# Antibody variants against a DUF6881 domain-containing protein

The target was a DUF6881 domain-containing protein from Bacillota, possibly a single domain of it: MERNIEYIQLFMEYESDDMPMVYFYEVDVNDDRFALRAIEIFVDRTVKFYNDLYCDVVEVCPIPTVDELNEKVWGEGFYATIISKGKFDEIWNTGIYNESLTAT

The starting antibody Fv, with heavy (HC) and light (LC) chains each numbered sequentially, was: VH: EVQLVQSGAEVKKPGSSVKVSCKASGGTFSSYRISWVRQAPGQGLEWMGAISPRKGIANYAQKFQGRVTITADESTSTAYMELSSLRSEDTAVYYCARQYLTRPYLEYWGQGTLVTVSS VL: NFMLTQPHSVSESPGKTVTISCTRSSGDVRGFNIQWYQQRPGSAPTTVIYENNKRASGVPDRFSGSIDSSSNSASLTISGLKTEDEADYYCQSGGPPPPHLIFGGGTKLTVL

The predicted pose of the binder on its target:
């Protein structure tokens, strides 16, 4: 892979008004999997953007692999998939997410 | 074998500062977060904050924001917690604990450092 | 933010089974993992259960963890209770990415 950038979509299966239902991460695999950008989608489809996780008050920790996330290392409610850069960038640039809020 | 060895007990006056060290051995220091947790006499565990040593970035519980500074020195595999403007209610045992970077739980604990704040 | 509420104390006889509860005040308990720590008097805490129901290395299989969505709680269950199990027990959770680790208030287990 050219830049070793990985794009992850992560679903939280359990609805909450105060936590995101869907997360998107742009992950620098060669920089210990720290995220470069993140997108959070809430139950009302409000979208929040983060472009420097060290400065944007978002928690600083590496993003697990899709396999680790699907082994539930963050919690039973999470389900992760690999996505394309194009899908990430479309949501990033438009602020619009019309797909399902759940993996099922 | 993973070990976290902390600096010795301290007696401090109100208004002063304390800096507790936590030296890690075993495993790769940069692969873990170091958390600091305190326990006042007869009380429960209270998370203070943590650092990711490779990035040198710390986060803190709101209660301690502005009074606590957590740092790490990768070359010595040592984390530090400094608490300023000490009060008598800061008397506690201070623990460091190791957290794997991608997992939200504490795996190994240091032996604890008693800090006594008295006039 | 959320809180984790534990009973202050529980007691039970050797050989019996005890369950220690940990109730999450907001957000679904199934969403984020629960850990359990044991602290014997005068000692540092040690990890007993991580990721809801996984035992830490060296922890006997009479220790188990579970989640109950109907009560929004986690439980630590200790069967075949031994006098050496007398300790304080803390539950803990954190959200992703976790900057904050939230502990329950702790439960003193007395083995009579």
């Amino acid at each position: 892979m050219e830049r070793n950038i990985e794009y992850i979509q992560l679903f939280m299966e359990y609805e909450s008004d105060d936590m995101p239902m869907v997360y998107f991460y742009e992950v620098d695999v060669n920089d210990d999997r720290f995220a470069l950008r993140a997108i959070e989608i809430f139950v009302d489809r409000t979208v929040k953007f983060y472009n420097d996780l060290y400065c944007d008050v978002v928690e600083v920790c590496p993003i697990p692999t899709v396999d680790e996330l699907n082994e539930k290392v963050w919690g039973e409610g999470f389900y992760a998939t690999i996505i394309s850069k194009g899908k990430f960038d479309e949501i990033w640039n438009t602020g619009i997410y019309n797909e399902s809020l759940t993996a099922t | 074998e993973v070990q976290l060895v902390q600096s010795g007990a301290e007696v401090k006056k109100p208004g002063s500062s304390v800096k507790v060290s936590c030296k890690a051995s075993g495993g790769t220091f940069s692969s873990y977060r170091i958390s600091w947790v305190r326990q006042a006499p007869g009380q429960g565990l209270e998370w203070m904050g943590a650092i990711s040593p490779r990035k040198g970035i710390a986060n803190y519980a709101q209660k301690f924001q502005g009074r606590v500074t957590i740092t790490a020195d990768e070359s010595t595999s040592t984390a530090y917690m400094e608490l300023s403007s000490l009060r008598s209610e800061d008397t506690a045992v201070y623990y460091c604990a190791r957290q794997y970077l991608t997992r939200p739980y504490l795996e190994y604990w240091g032996q604890g450092t008693l800090v006594t704040v008295s006039s | 933010n959320f809180m984790l509420t534990q009973p202050h104390s529980v007691s039970e006889s050797p050989g019996k089974t005890v369950t220690i509860s940990c109730t999450r005040s907001s957000g679904d308990v199934r969403g984020f993992n629960i850990q359990w720590y044991q602290q014997r008097p005068g000692s540092a805490p040690t990890t007993v259960i991580y990721e809801n129901n996984k035992r830490a290395s060296g922890v006997p299989d009479r220790f188990s963890g579970s989640i109950d969505s109907s009560s929004n709680s986690a439980s630590l269950t200790i069967s075949g209770l031994k006098t050496e199990d007398e300790a304080d027990y803390y539950c803990q959770s954190g959200g992703p990415p976790p900057p904050h680790l939230i502990f329950g208030g702790g439960t003193k287990l007395t083995v009579l």

All structures and binding outcomes described here were computed, and none was measured.

## Trial 1

With tyrosine in place of HC Arg54 and glutamine in place of HC Lys55, predicted affinity fell. HC Arg54 had formed a salt bridge with target Asp32, while HC Lys55 paired with target Asp31 and lay against Phe34 and Tyr54. The variant could not be placed reliably, but removing both positive charges beside an acidic loop was a plausible cause.

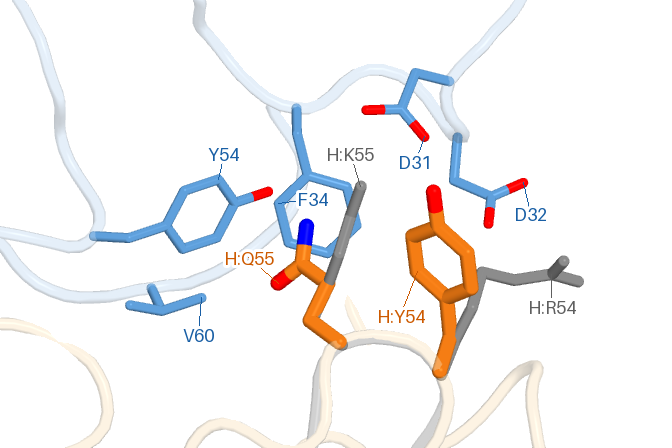
HC Tyr54 and Gln55 overlaid on the earlier pose near target Asp31 and Asp32, with old side chains gray, new ones orange and target residues blue. Each close-up shows one of several predicted models, with close polar atoms joined by dashes; the text goes by what most predictions agree on, which may be fewer bonds.

## Trial 2

Tyrosine in place of LC Asp28, with glutamine in place of LC Pro97, scored far below the working design. The original residues had rested against target Tyr14 and Glu59, respectively. Added bulk or a looser CDR-L3 might have been responsible, but there was no dependable pose to show it.

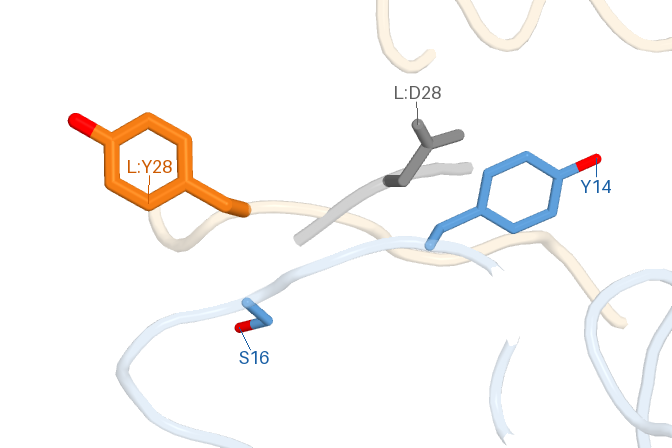
LC Tyr28 overlaid on the earlier pose beside target Tyr14 and Ser16.

## Trial 3

Predicted affinity rose with phenylalanine in place of LC Gly95 and valine in place of LC Pro99, and both entered the working design. The glycine had made no consistent contact, whereas the phenylalanine reached target Met19. LC position 99 shifted from target Glu59 to Val60. These hydrophobic pairings probably outweighed the lost contact between LC Phe32 and target Phe78, though neither mutation was tested alone.

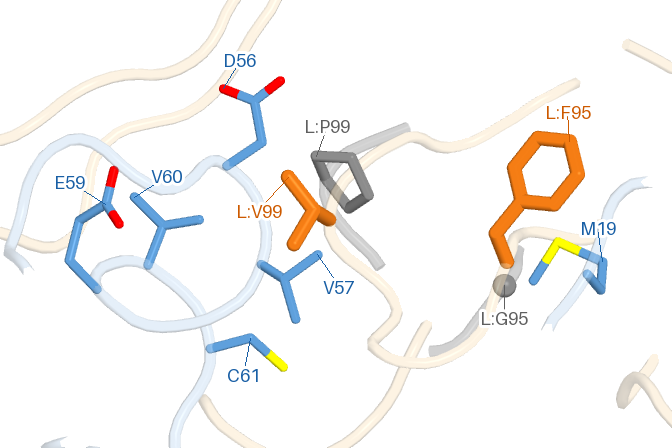
LC Phe95 and Val99 with target Met19, Glu59 and Val60.

## Trial 4

Tyrosine in place of LC Arg30 was expected to hurt. It preserved the contact with target Tyr14 and the main-chain hydrogen bonds to Glu76 and Gly77, and added packing against Glu76. HC Arg103 also reached target Val73. The contacts did not explain the decline, although a positive charge may have suited this acidic target.

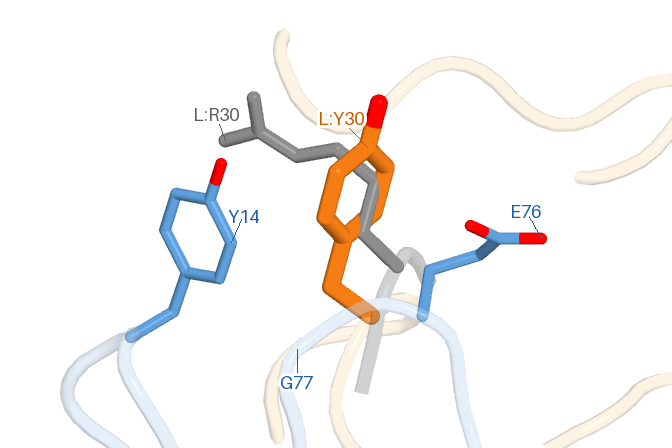
Tyrosine in place of LC Arg30, beside target Tyr14, Glu76 and Gly77.

## Trial 5

The predicted effect of alanine in place of LC Glu51 and proline in place of LC Asn52 was negative. The glutamate had leaned on target Val73 and the asparagine had grazed Glu76. Neither replacement held a contact, although LC Phe32 gained one with target Met12. Lost packing or a backbone strained by proline could have been the cost.

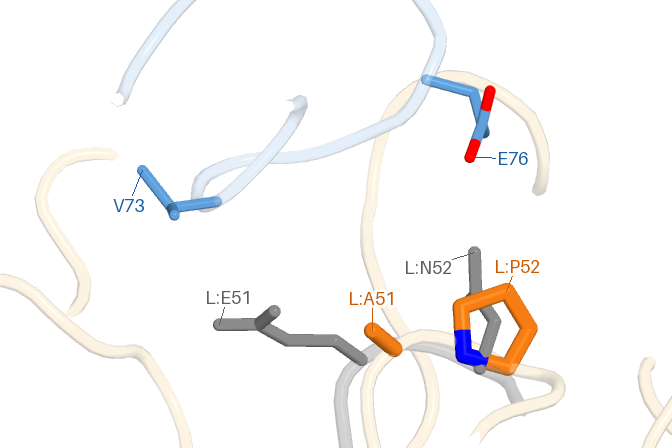
LC Ala51 and Pro52 with target Val73 and Glu76.

## Trial 6

Tyrosine in place of HC Thr102 left predicted affinity about the same and was not kept. Both residues lay against target Pro62 and Pro64 and made a backbone hydrogen bond to Trp74. The ring also reached target Ile63, so there seemed to be room for bulk but little reward for it.

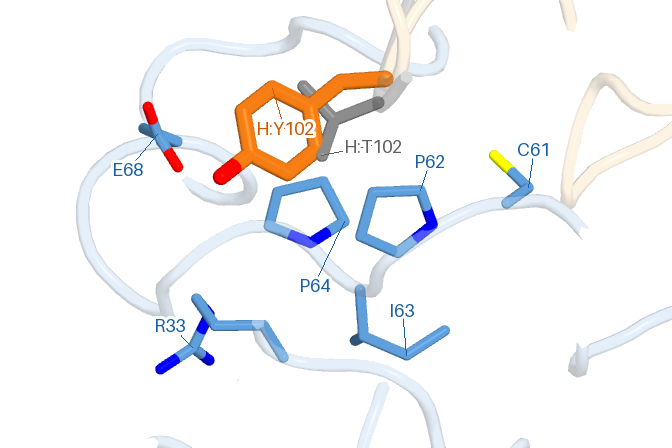
Tyrosine in place of HC Thr102, beside target Pro62, Ile63 and Pro64.

## Trial 7

With arginine in place of LC Pro98, predicted affinity was far higher, and the mutation was carried forward. The proline had sat against target Cys61 and Trp74; the arginine instead lay along Met19 and formed a salt bridge with Glu40. Its aliphatic stem and charged tip appeared well matched to that pair.

Elsewhere, HC Arg103 gained a salt bridge to target Glu68 and contact with Val73, and LC Arg24 hydrogen-bonded to target Ser16. LC Pro96 lost target Phe78, and LC Val99 lost target Val60. Some of the benefit may have come from this wider adjustment.

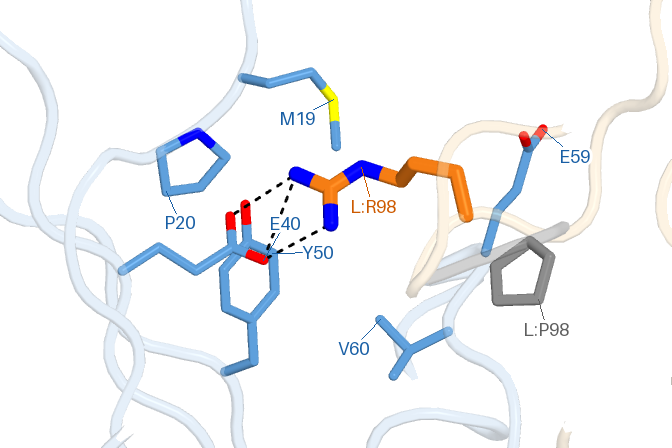
Arginine in place of LC Pro98 near target Met19 and Glu40, with the earlier binder overlaid on the new pose.

## Trial 8

Leucine in place of HC Lys55 and serine in place of LC Val99 made predicted affinity fall sharply. Leucine kept the packing against target Phe34 and Tyr54 and added Val60, but gave up the salt bridge to Asp31. Serine still touched target Glu59. LC Glu51 also lost target Val73, and LC Pro97 lost target Val60. The missing charge was a likely contributor, as in trial 1, but was not isolated.

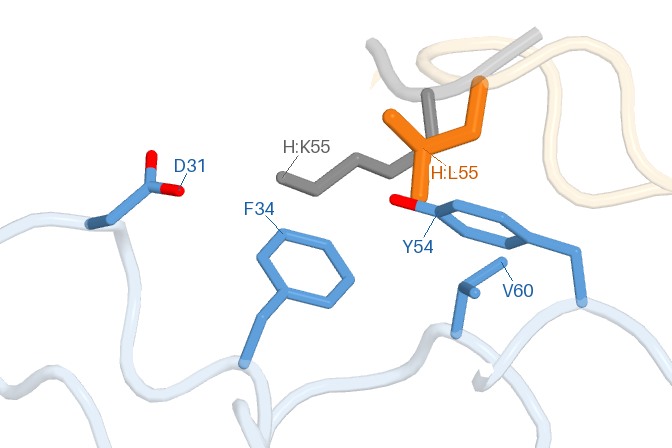
Leucine in place of HC Lys55, with target Asp31, Phe34, Tyr54 and Val60.

## Trial 9

Leucine in place of HC Ile57 scored about level with the working design, which kept isoleucine. Both isomers rested on target Tyr54, suggesting that the position of the branch mattered little.

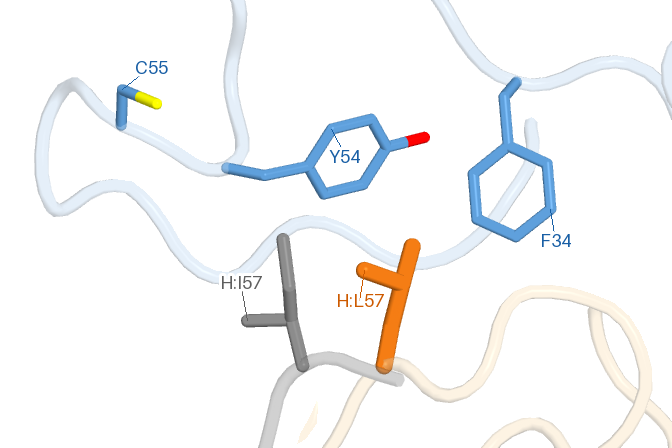
Leucine in place of HC Ile57, near target Phe34 and Tyr54.

## Trial 10

Predicted affinity was lower with lysine in place of HC Ser30 and valine in place of LC Asp28. The serine had brushed target Asp32, but the lysine found no stable partner, so its charge bought no salt bridge. Valine maintained the contact with target Tyr14. HC Asn59 gained a hydrogen bond to target Glu59, while LC Arg30 lost its main-chain bond to target Gly77. These mixed changes pointed to no single cause.

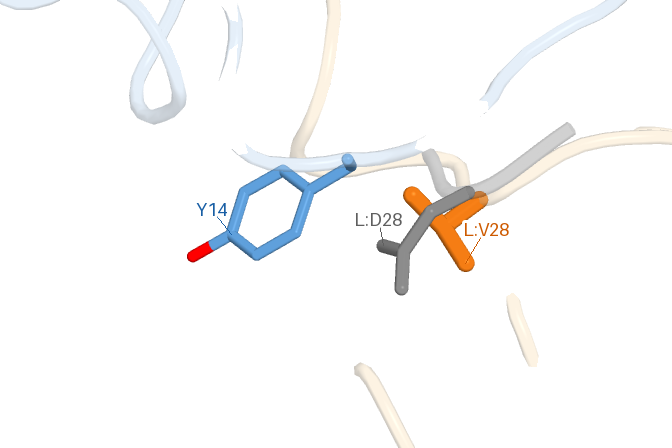
Valine in place of LC Asp28, beside target Tyr14.

## Trial 11

Asparagine in place of LC Arg98 had a strongly negative predicted effect. The short, neutral side chain lost both the packing on target Met19 and the salt bridge to Glu40, and only skimmed Glu59. LC Arg24 lost target Ser16 and LC Pro97 lost target Tyr23 and Val60, though HC Arg54 gained packing on target Asp32. This single mutation suggested that the arginine also helped seat its loop.

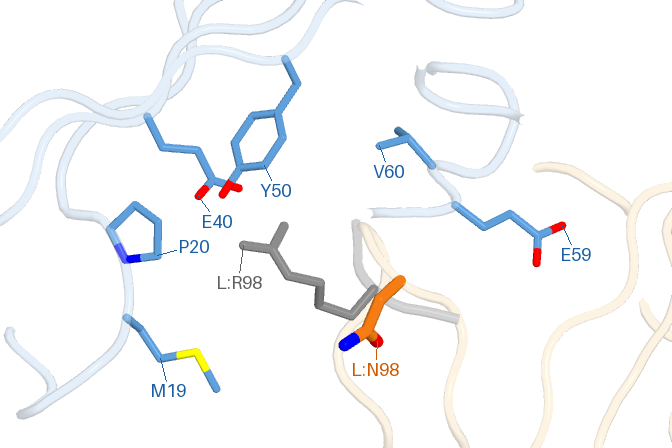
Asparagine in place of LC Arg98, with target Met19, Glu40 and Glu59.

## Trial 12

A variant with leucine in place of LC Arg98 and arginine in place of LC Val99 scored far below the working design. Leucine settled on target Cys61 and Trp74, as proline once had, leaving Met19 and Glu40. The new arginine exchanged target Glu59 for Val57 and a hydrogen bond to the Asp56 backbone. LC Pro96 moved from target Trp74 to Met19, and LC Pro97 lost target Tyr23 and Val60. A charge one position along apparently could not substitute.

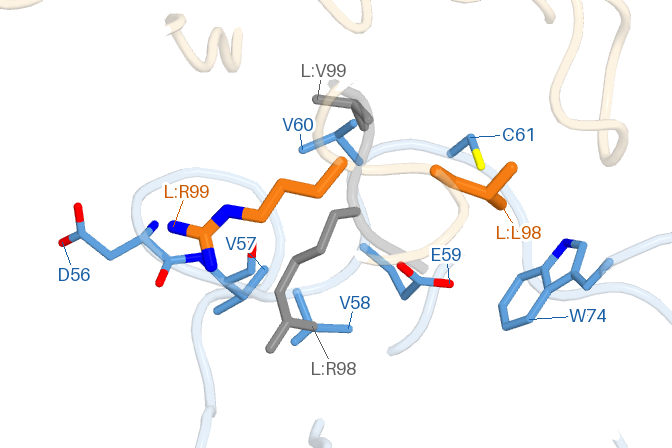
LC Leu98 and Arg99 with target Asp56, Val57, Cys61 and Trp74.

## Trial 13

Tyrosine in place of LC Arg30, combined with tryptophan in place of LC Pro97, was expected to hurt considerably. The tyrosine made the same contacts as in trial 4. The proline had nestled against target Tyr23, Val60 and Trp74, with a main-chain hydrogen bond to Cys61. Tryptophan kept those aromatic partners and reached target Met19 and Phe78, but lost Val60 and the hydrogen bond.

Among other shifts, LC Arg98 lost target Met19 and LC Phe32 lost target Phe78, as though the indole had displaced them. Since the tyrosine had already been unfavorable alone, tryptophan could not take all the blame.

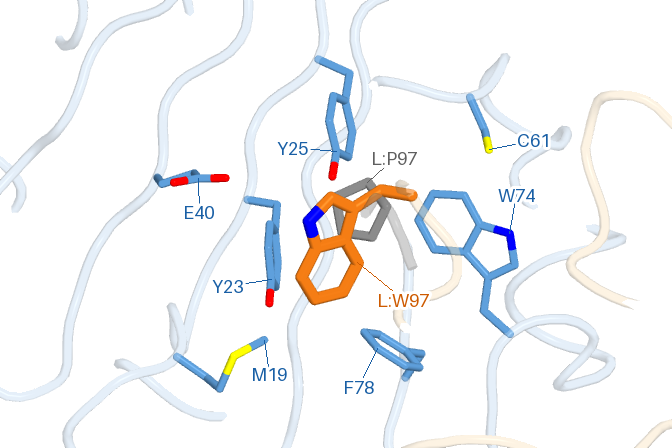
Tryptophan in place of LC Pro97, among target Met19, Tyr23, Trp74 and Phe78.

## Trial 14

Predicted affinity was essentially unchanged with threonine in place of HC Ser30, and serine stayed. Each only grazed target Asp32, consistent with a peripheral site where an extra methyl group mattered little.

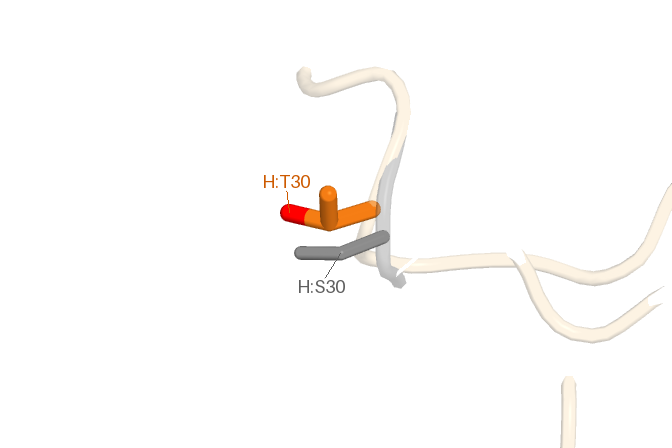
Threonine in place of HC Ser30, with no target residue near enough to draw.

## Trial 15

Lysine in place of HC Arg54 and glycine in place of HC Tyr100 scored above the working design, and both were adopted. Lysine retained the salt bridges that arginine was by then making to target Asp31 and Asp32. Neither residue at HC position 100 held a consistent contact. HC Thr102 gained target Ile63, while LC Arg30 lost its main-chain bond to target Gly77. Glycine may have let CDR-H3 settle differently, but the contacts did not establish which mutation helped.

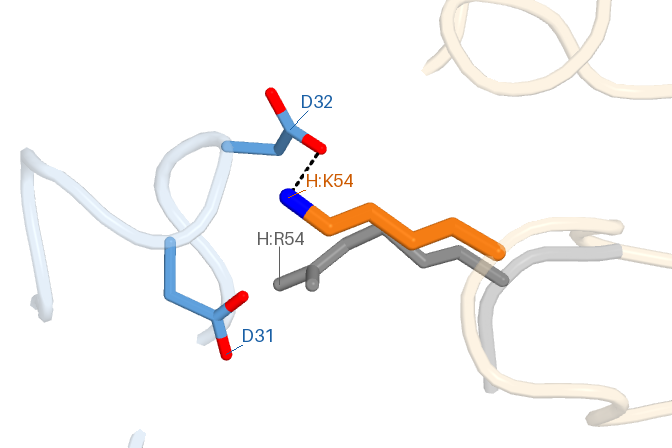
Lysine in place of HC Arg54, beside target Asp31 and Asp32.

## Trial 16

With lysine in place of both LC Arg30 and LC Val99, predicted affinity fell steeply. LC Lys30 kept the main-chain bond to target Glu76 but lost Tyr14, and LC Lys99 kept target Cys61 but lost Glu59. Hydrogen bonds from LC Arg24 and LC Ser26 to target Ser16 and Asp17 disappeared, as did the contact of HC Leu101 with target Asp32, although LC Pro97 gained target Phe78. Lysine may have been a poor substitute for arginine's flat guanidinium beside an aromatic ring, but either mutation could have driven the fall.

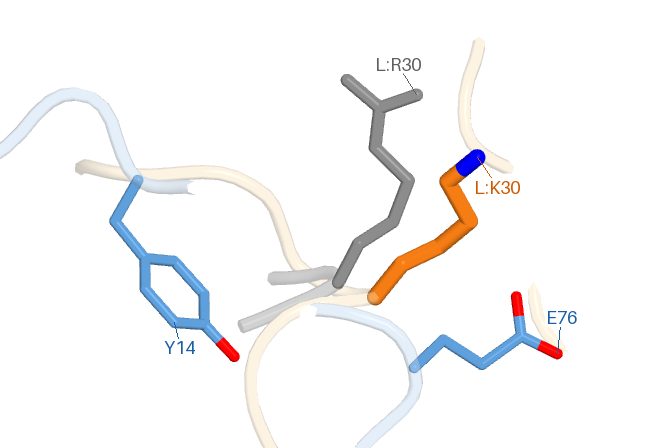
Lysine in place of LC Arg30, with target Tyr14 and Glu76.

## What the predictions favored

The best design overall came from trial 15: VH: EVQLVQSGAEVKKPGSSVKVSCKASGGTFSSYRISWVRQAPGQGLEWMGAISPKKGIANYAQKFQGRVTITADESTSTAYMELSSLRSEDTAVYYCARQGLTRPYLEYWGQGTLVTVSS VL: NFMLTQPHSVSESPGKTVTISCTRSSGDVRGFNIQWYQQRPGSAPTTVIYENNKRASGVPDRFSGSIDSSSNSASLTISGLKTEDEADYYCQSGFPPRVHLIFGGGTKLTVL

It differed from the start by HC Lys54, HC Gly100, LC Phe95, LC Arg98 and LC Val99. Its predicted affinity was far higher, and its interface was modelled with confidence.

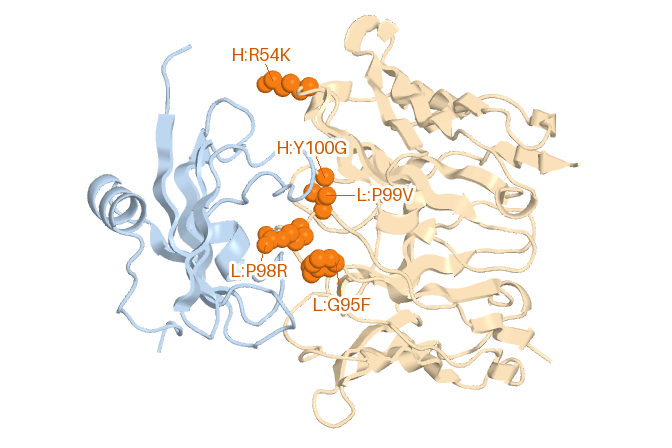
The final complex, with the target pale blue, the binder pale orange and side chains that differ from the start as orange spheres.

The clearest preference was for arginine at LC position 98, long enough to lie along target Met19 and pair with Glu40. Around it, the predictions favored a nonpolar CDR-L3, with LC Phe95 on target Met19, LC Val99 by target Glu59 and Cys61, and compact LC Pro97 against target Tyr23, Tyr25, Val60 and Trp74. They also favored LC Arg30 beside target Tyr14, and positive side chains at HC positions 54 and 55 facing target Asp31 and Asp32. Several of these preferences rested on paired mutations.

HC position 57 accepted either isoleucine or leucine, and HC position 102 either threonine or tyrosine. The changes to avoid, on these predictions, were removing or shifting the salt-bridging charges and replacing LC Arg30. Paired trials also cautioned against bulk at LC position 97, polar residues at LC position 99, and disturbing LC Asp28 or the CDR-L2 contact with target Val73.